Mutations at the interface of a three-helix minibinder and a ubiquitin-like domain

Target, a ubiquitin-like domain-containing protein from Chlamydomonadales: MDEGESINVRFRHAAGDLGPFAFSEASSVQVLKDKVFAEWPKDGLWSKEPPSQPADVRLIISGKFLDSAKQLKEYKRDMGEVKPDTVVTMLVHIRPQPAPTKQQGTQTPQKQEQKGCGCIIC
Starting binder, a 77-residue minibinder: NRLLLMRRLLRKLRRVRRMLRRMIRRSVKSARKKRMLFEMLDENFDGMERRIKREASPEQSEEIDEFADYMMEQIRQ

Co-folded model of the target and the binder:
């Protein structure tokens, strides 16, 4: 047999549940975040705070926020006993969007560098 | 001393869990949402407890705090 087994994961959010979906235990958490982002419904309560990118999705299992770079199998201890018919539930947290100065404050990109050649020619 | 750390973490965990259960009972009006929040709380706190008993570590205090903040946010919504 090839690699690890599949793990059935259900993603729970206040708007409802997503899945379950099957993932290889060798899948990175990033893959799970990508899936949640791709499957995020566009209607109802789901549209109140949708993620803007996969990185906005934070996953929680057993009270622990998962690291995107790690594989699911690294969290098997936090899943309890994972059997072929077990559905592991992860909580979904969408990073709050603070009110950053996303407004324009960036309208001054002029390449003041035109004379930034560093030459001391005057 | 891992035993002292474990006991301190478990005490904190139980105190935070009790606080959150109270908040859910007092602040959440929908019976459906209340039931969902209790399930989320119980499942995740049971998981944290198992992890602390298996291998207590200092980082778990912050994990408890972070999850508590998440739960309070869900309670407010």

Every structure and every outcome described here was computed; none was measured in the laboratory. The parent is the best design so far, and each trial was compared with it. A mutation was carried forward only when its trial was predicted to improve on the parent.

The target site combined a greasy patch with a charged rim. Ile60 and Leu91 lay on neighboring strands, with Gly63 and Phe65 in the loop beside them. Around these sat the target's Arg12, Arg58, Arg77 and Asp78. The binder met this surface with its second and third helices. On helix 2, Glu39 formed a salt bridge with Arg12, Met40 packed against Leu91, and Asn44 hydrogen-bonded to the backbone of Ser62 and Gly63. Further along, Met48 sat against Gly63, Arg51 paired with Asp78 and hydrogen-bonded to the Ser62 backbone, and Arg54 reached the backbone of Arg77. Glu55, just past the helix, paired with Arg77. On helix 3, Glu66 paired with Arg58, while Phe67 and Tyr70 covered the greasy patch.

Trial 1. Two mutations on helix 2 were made together: Met36 to Arg and Glu43 to Asp. Met36 had only brushed the target's His13 and Ala14, and Glu43 had been loosely near Thr89. The pair was predicted to be tolerated, with essentially no change in affinity, so the parent stayed as it was. Arg36 formed a salt bridge with the target's Asp17 and hydrogen-bonded to the backbone of His13 and Gly16, but it also came close to Arg12. Repulsion between the two arginines may have offset the new attraction, though the two mutations were not separated.

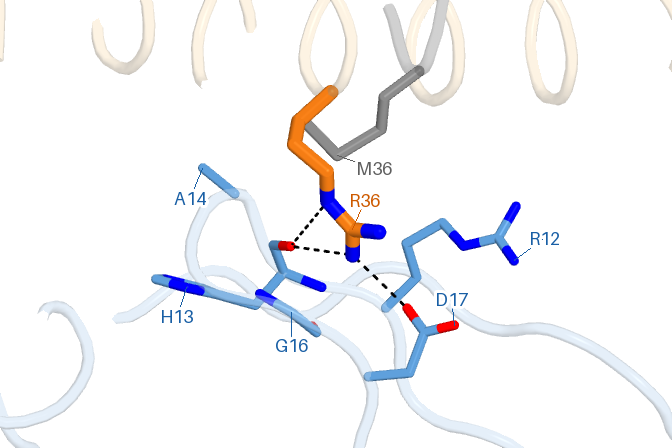
Met36 to Arg beside the target's Arg12, His13, Ala14, Gly16 and Asp17, with the old side chain in gray, the new one in orange and the target's residues in blue. Each close-up shows one of several predicted models, with close polar atoms joined by dashes; the text goes by what most predictions agree on, which may be fewer bonds.

Trial 2. Met36 was changed again, this time to Leu and on its own. The starting point was the same: a methionine making only slight contact with His13 and Ala14. This mutation was expected to enhance affinity, and Leu36 was carried into the new parent. Leu36 packed against the target's Arg12, probably against the nonpolar part of that long side chain. The gain came even though Arg54 lost its hydrogen bond to the Arg77 backbone.

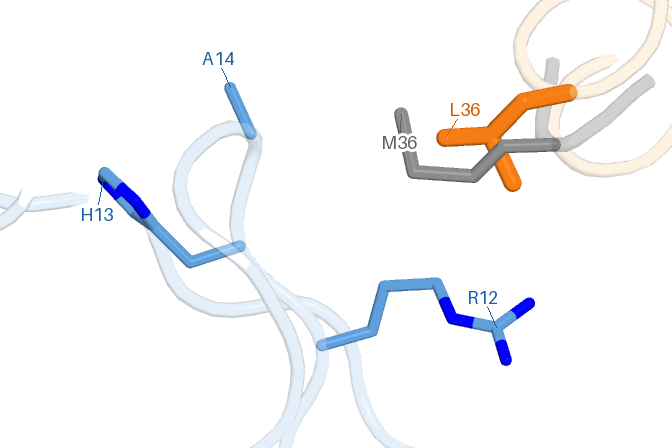
Met36 to Leu, shown with the target's Arg12, His13 and Ala14.

Trial 3. Near the end of helix 3, Gln74 was replaced by Phe. The glutamine had been in slight contact with the target's Ala14. The mutant was predicted to bind worse, and the parent was kept. Phe74 did pack against Arg12, His13 and Ala14, but Tyr70 no longer packed against Ile60. The bulky ring may have cost the interface more than its own contacts returned.

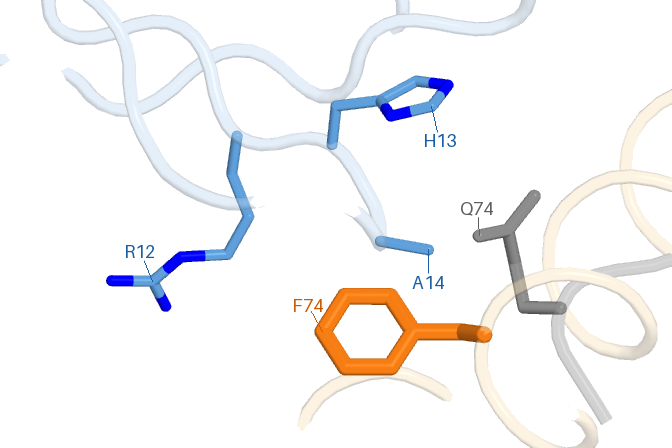
Gln74 to Phe, shown with the target's Arg12, His13 and Ala14.

Trial 4. This trial paired Asn44 to Gln on helix 2 with Glu66 to Phe on helix 3. Asn44 had hydrogen-bonded to the backbone of Ser62 and Gly63 and packed against both residues; Glu66 had rested against Phe65. Together the mutations were predicted to be strongly damaging, and neither was kept. Gln44 retained the backbone hydrogen bonds but now packed against Leu91, and Phe66 still lay against Phe65. Tyr70 lost its packing on Leu91, which may be part of the cost. Which mutation did the harm cannot be told.

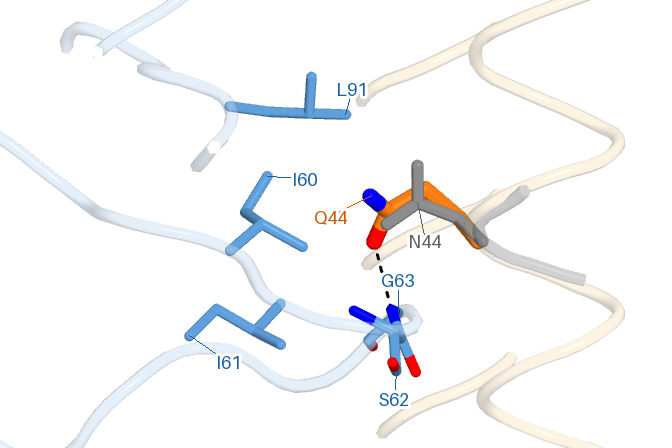
Asn44 to Gln, shown with the target's Ile60, Ile61, Ser62, Gly63 and Leu91.

Trial 5. Phe67, in the middle of helix 3, was changed to Leu. The phenylalanine had packed against the target's Ile60, Gly63 and Leu91, at the heart of the greasy patch. The modelled interaction became much weaker, and Phe67 stayed. The new side chain could not be placed reliably, so its contacts cannot be read. Leucine is greasy too, but it is smaller and has no ring, and it probably filled the patch less well.

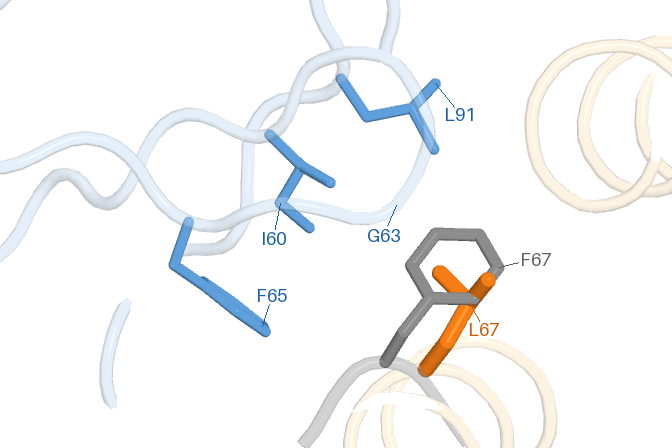
Phe67 to Leu, shown with the target's Ile60, Gly63, Phe65 and Leu91.

Trial 6. Phe67 to Leu was tried again, now alongside Glu63 to Thr one helical turn earlier. Glu63 had made only loose contact with Gly63 and Lys64 of the target, while Phe67 had its usual packing on Ile60, Gly63 and Leu91. The double mutant was expected to have greatly reduced affinity, and the parent was unchanged. Neither new side chain had a dependable position. The loss of Phe67 had been damaging by itself, so it probably weighed heavily here, and the trial says little about Thr63.

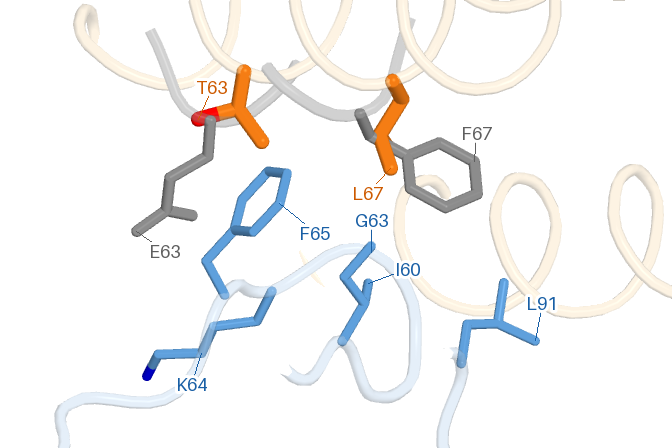
Phe67 to Leu and Glu63 to Thr, shown with the target's Ile60, Gly63, Lys64, Phe65 and Leu91.

Trial 7. Arg54 to Lys, near the end of helix 2, was combined with Glu73 to Arg on helix 3. Arg54 had sat close to the target's Arg77, a neighbor of like charge, and Glu73 had lightly touched His93 and Pro96. The combination was predicted to bind far worse, so both original residues remained. No reliable placement emerged for either replacement. Lysine keeps the positive charge of arginine, whereas the change at 73 reverses the charge, but the trial cannot divide the blame.

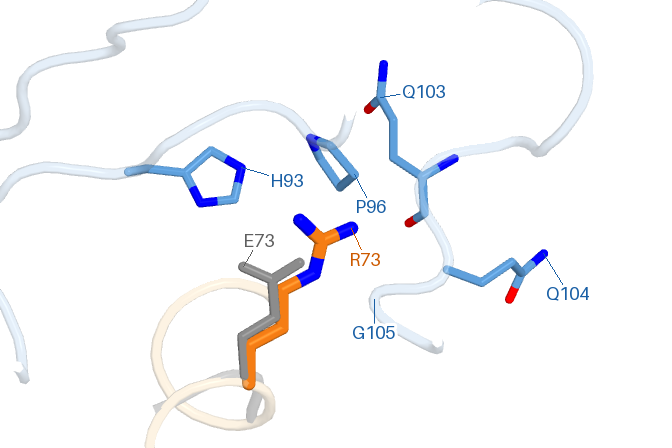
Glu73 to Arg, laid onto the earlier design's pose, near the target's His93, Pro96, Gln103, Gln104 and Gly105.

Trial 8. Gln74 was revisited, with Leu in its place. As before, the glutamine had touched only Ala14, and lightly. The mutation was predicted to be damaging, though not drastically, and Gln74 was retained. Leu74 had no lasting contact with the target. A side chain that is greasy but cannot hydrogen-bond seems to suit this spot poorly, which is in keeping with the result for Phe74.

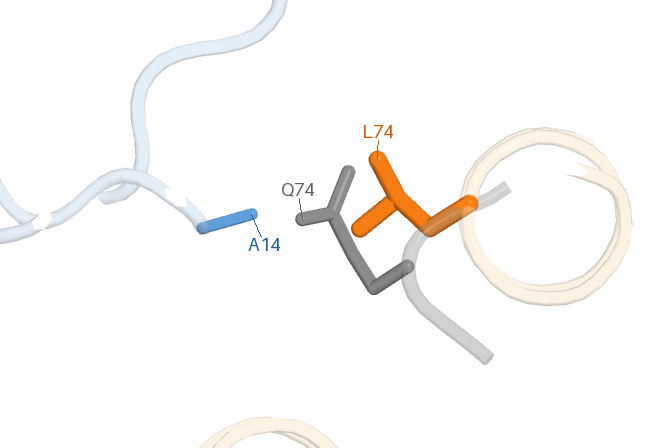
Gln74 to Leu, shown with the target's Ala14.

Trial 9. On helix 2, Arg51 was changed to Trp. The arginine had formed a salt bridge with the target's Asp78, hydrogen-bonded to the Ser62 backbone and packed against Lys64, despite the like charge there. Affinity was expected to fall sharply, and the parent kept its arginine. Trp51 packed against Arg77 and Asp78 and hydrogen-bonded to Asp78, but it has no positive charge with which to replace the salt bridge. That missing charge is the likeliest reason.

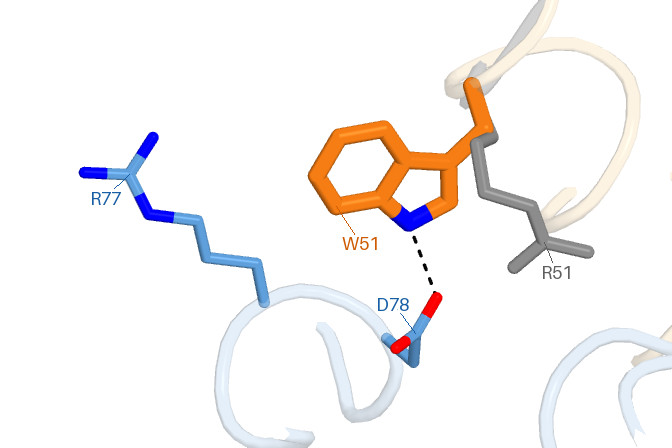
Arg51 to Trp, with the old binder laid onto the new pose, beside the target's Arg77 and Asp78.

Trial 10. Met23 on helix 1 was changed to Ala. This residue had no lasting contact with the target. The smaller side chain was predicted to be advantageous, and Ala23 joined Leu36 in the parent. Ala23 did not touch the target either, so the interface contacts do not explain the gain.

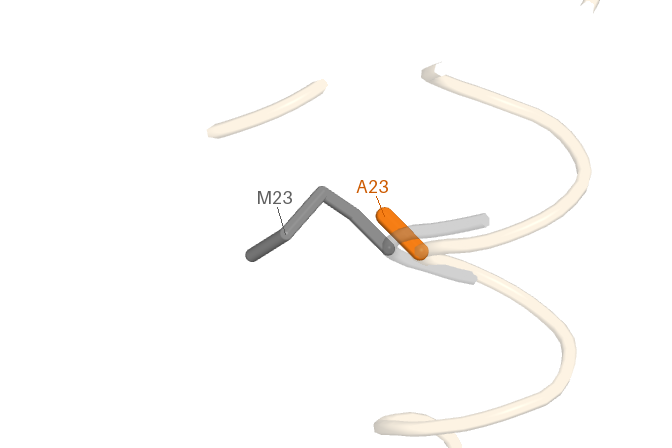
Met23 to Ala on helix 1, where no target residue is close enough to be drawn.

Trial 11. Tyr70 on helix 3 was replaced by Leu. The tyrosine had packed against the target's Ile60, Leu91 and His93. The modelled interaction weakened greatly, and the mutation was dropped. Leu70 still reached Ile60 and His93 and also met Phe65, but contact with Leu91 was gone. Leucine lacks both the flat ring and the hydroxyl of tyrosine, and greasy contact alone was probably not enough.

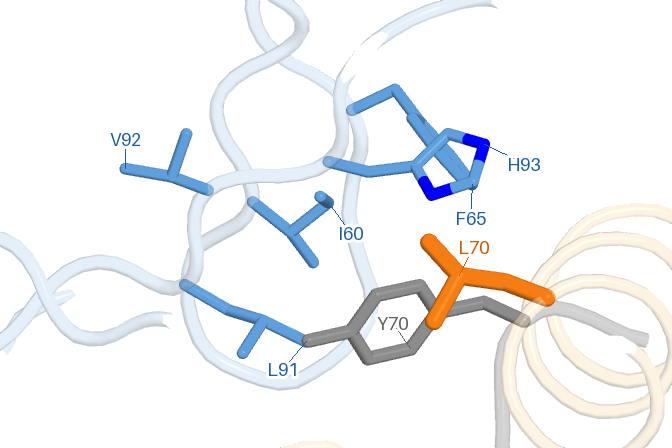
Tyr70 to Leu, shown with the target's Ile60, Phe65, Leu91, Val92 and His93.

Trial 12. Met48 on helix 2 was changed to Gln. The methionine had packed against the target's Gly63. The swap was predicted to be neutral, and the parent was left alone. Gln48 still packed on Gly63 and added a hydrogen bond to its backbone. That bond may have made up for the loss of a greasier side chain.

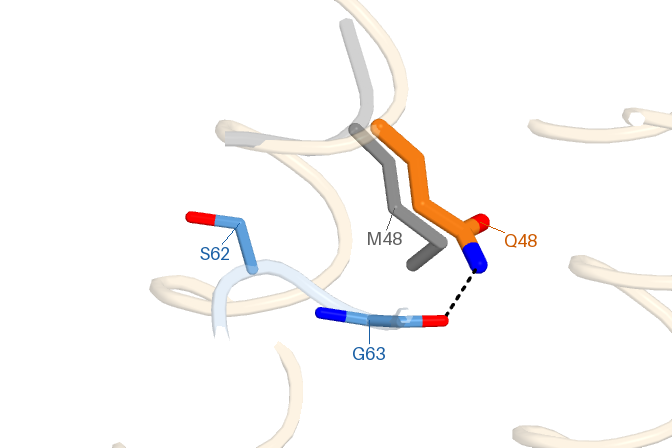
Met48 to Gln, shown with the target's Ser62 and Gly63.

Trial 13. Next to it, Gly47 was changed to Asn. The glycine, with no side chain, had been in light contact with the target's Ser62. This was predicted to be severely damaging, and Gly47 stayed. Asn47 could not be placed with any certainty. The probable reason is size: where helix 2 runs this close to the target, there may be no room for a side chain.

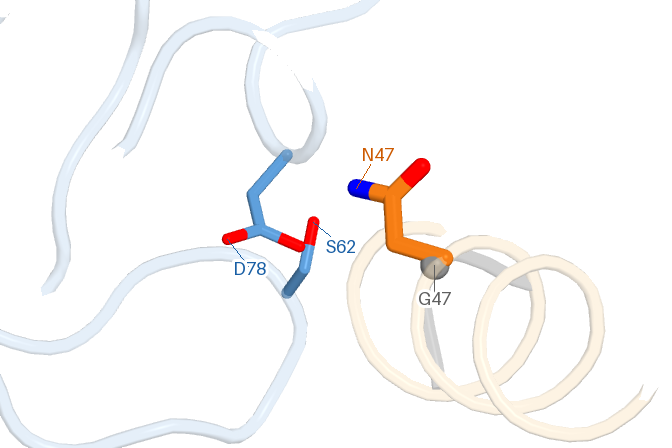
Gly47 to Asn, laid onto the earlier design's pose, near the target's Ser62 and Asp78.

Trial 14. Phe67 was changed once more, to His. It had still been packed against Ile60, Gly63 and Leu91. The mutant was expected to bind much worse, and the parent was retained. His67 packed against Ile60 and Phe65 and hydrogen-bonded to the Gly63 backbone, but the binder shifted on the target. Asn44 lost its contacts with Ser62, and Tyr70 its packing on Ile60. Histidine has a ring, but a smaller and more polar one, which probably suits a greasy patch less well.

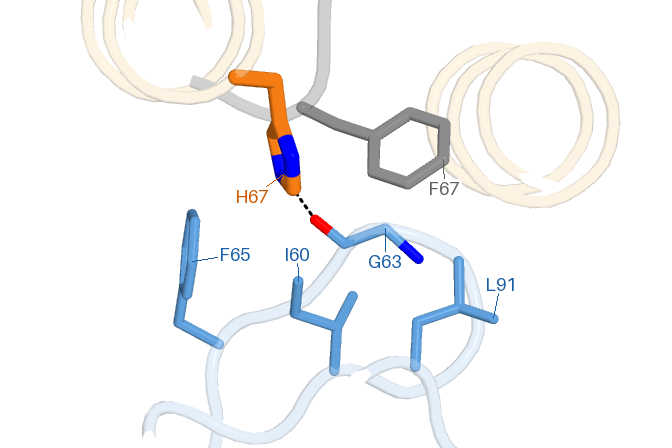
Phe67 to His, shown with the target's Ile60, Gly63, Phe65 and Leu91.

Trial 15. Glu63 to Gln on helix 3 was paired with Gln77 to Phe at the binder's last residue. Glu63 had lightly touched Gly63 and Lys64, and Gln77 had hydrogen-bonded to the target's Glu49. The modelled interaction became much stronger, and both mutations entered the parent. Phe77 packed against His13, Ala14, Ala15, Leu45, Lys48 and Glu49, while Gln63 touched the same residues as before. Tyr70 also gained a hydrogen bond to the Val92 backbone. The broad new contact suggests that Phe77 contributed much of the gain, but the two mutations were never tested apart.

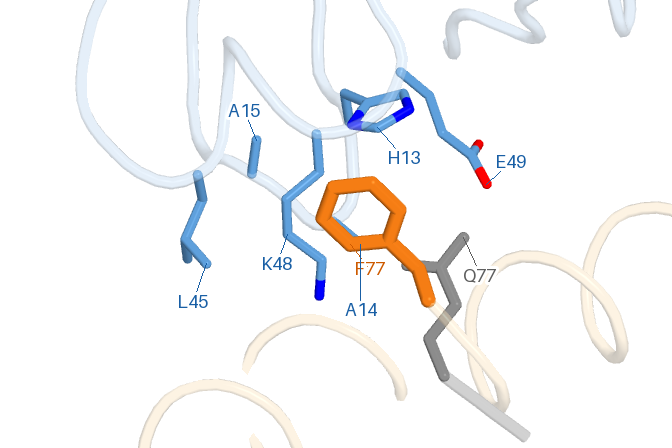
Gln77 to Phe, shown with the target's His13, Ala14, Ala15, Leu45, Lys48 and Glu49.

Trial 16. Leu36, carried forward earlier, was changed to Ser. By now the leucine packed against both Arg12 and Ala14 of the target. The mutation was predicted to be highly damaging, and Leu36 was kept. Ser36 made only slight contact with Arg12. Leu37 and Met40 picked up new packing, on Ala14 and Thr89, but the salt bridges from Glu39 to Arg12 and from Arg54 to Asp78 disappeared. Serine is probably too small and too polar to replace the leucine's packing.

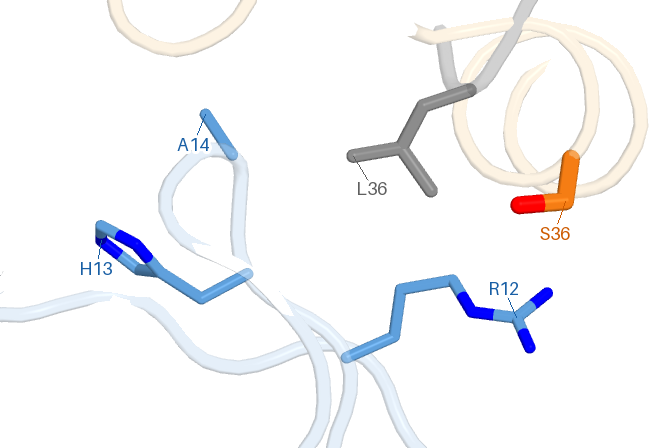
Leu36 to Ser, shown with the target's Arg12, His13 and Ala14.

Trial 17. Gln74 was changed to Gly. In this parent the glutamine packed against Ala14 and hydrogen-bonded to its backbone. The mutant was predicted to bind worse, so Gln74 remained. Gly74 only grazed Ala14. With no side chain, it could supply neither the hydrogen bond nor the packing, the likely source of the loss.

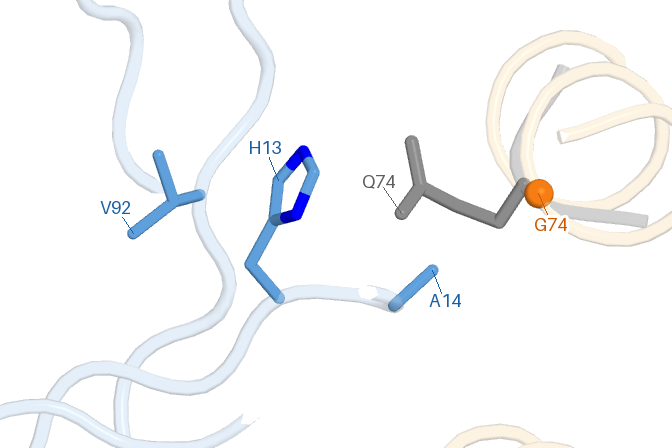
Gln74 to Gly, shown with the target's His13, Ala14 and Val92.

The parent left standing was the best design of the run. It differs from the start by Met23 to Ala, Met36 to Leu, Glu63 to Gln and Gln77 to Phe, and is predicted to bind far better.

Final design: NRLLLMRRLLRKLRRVRRMLRRAIRRSVKSARKKRLLFEMLDENFDGMERRIKREASPEQSEQIDEFADYMMEQIRF

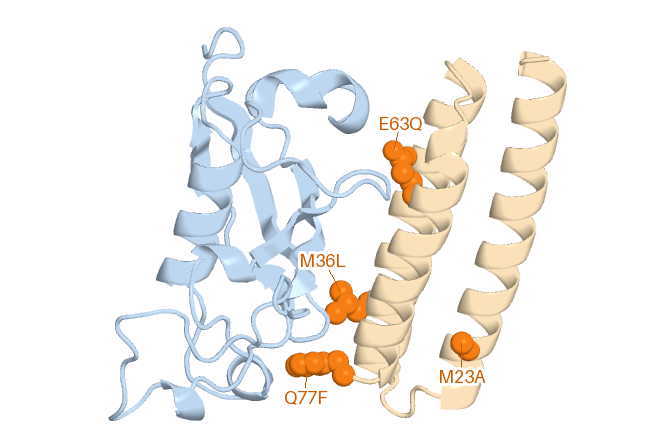
The whole final complex, with the target in pale blue, the binder in pale orange and the side chains that differ from the start as orange spheres.

What this target wants, according to the predictions, is first an aromatic pair on helix 3. Phe67 covers Ile60, Gly63 and Leu91, and neither Leu nor His could stand in for it. Tyr70 lies alongside, and Leu was a poor substitute. Helix 2 needs a positive charge at Arg51, facing Asp78, and the predictions favor leaving Gly47 without a side chain.

Around that center, position 36 favors a medium-sized greasy residue against Arg12 and Ala14: Leu did better than Met and far better than Ser. Position 74 favors Gln, which can hydrogen-bond to the Ala14 backbone; Phe, Leu and Gly all did worse. Position 48 accepts either Met or Gln. At the chain end, a large aromatic at position 77 looks favorable, with the reservation that it arrived together with Gln63.

Some questions remain open. The losses at 44 and 66, and at 54 and 73, came from paired mutations, so those positions are best changed one at a time. The benefit of Ala23 has no explanation in the contacts. The broader advice is to avoid trimming or polarizing the greasy center, giving up the charge opposite Asp78, or judging a mutation by its new contacts alone: Phe74 and Trp51 both gained some and were still predicted to bind worse.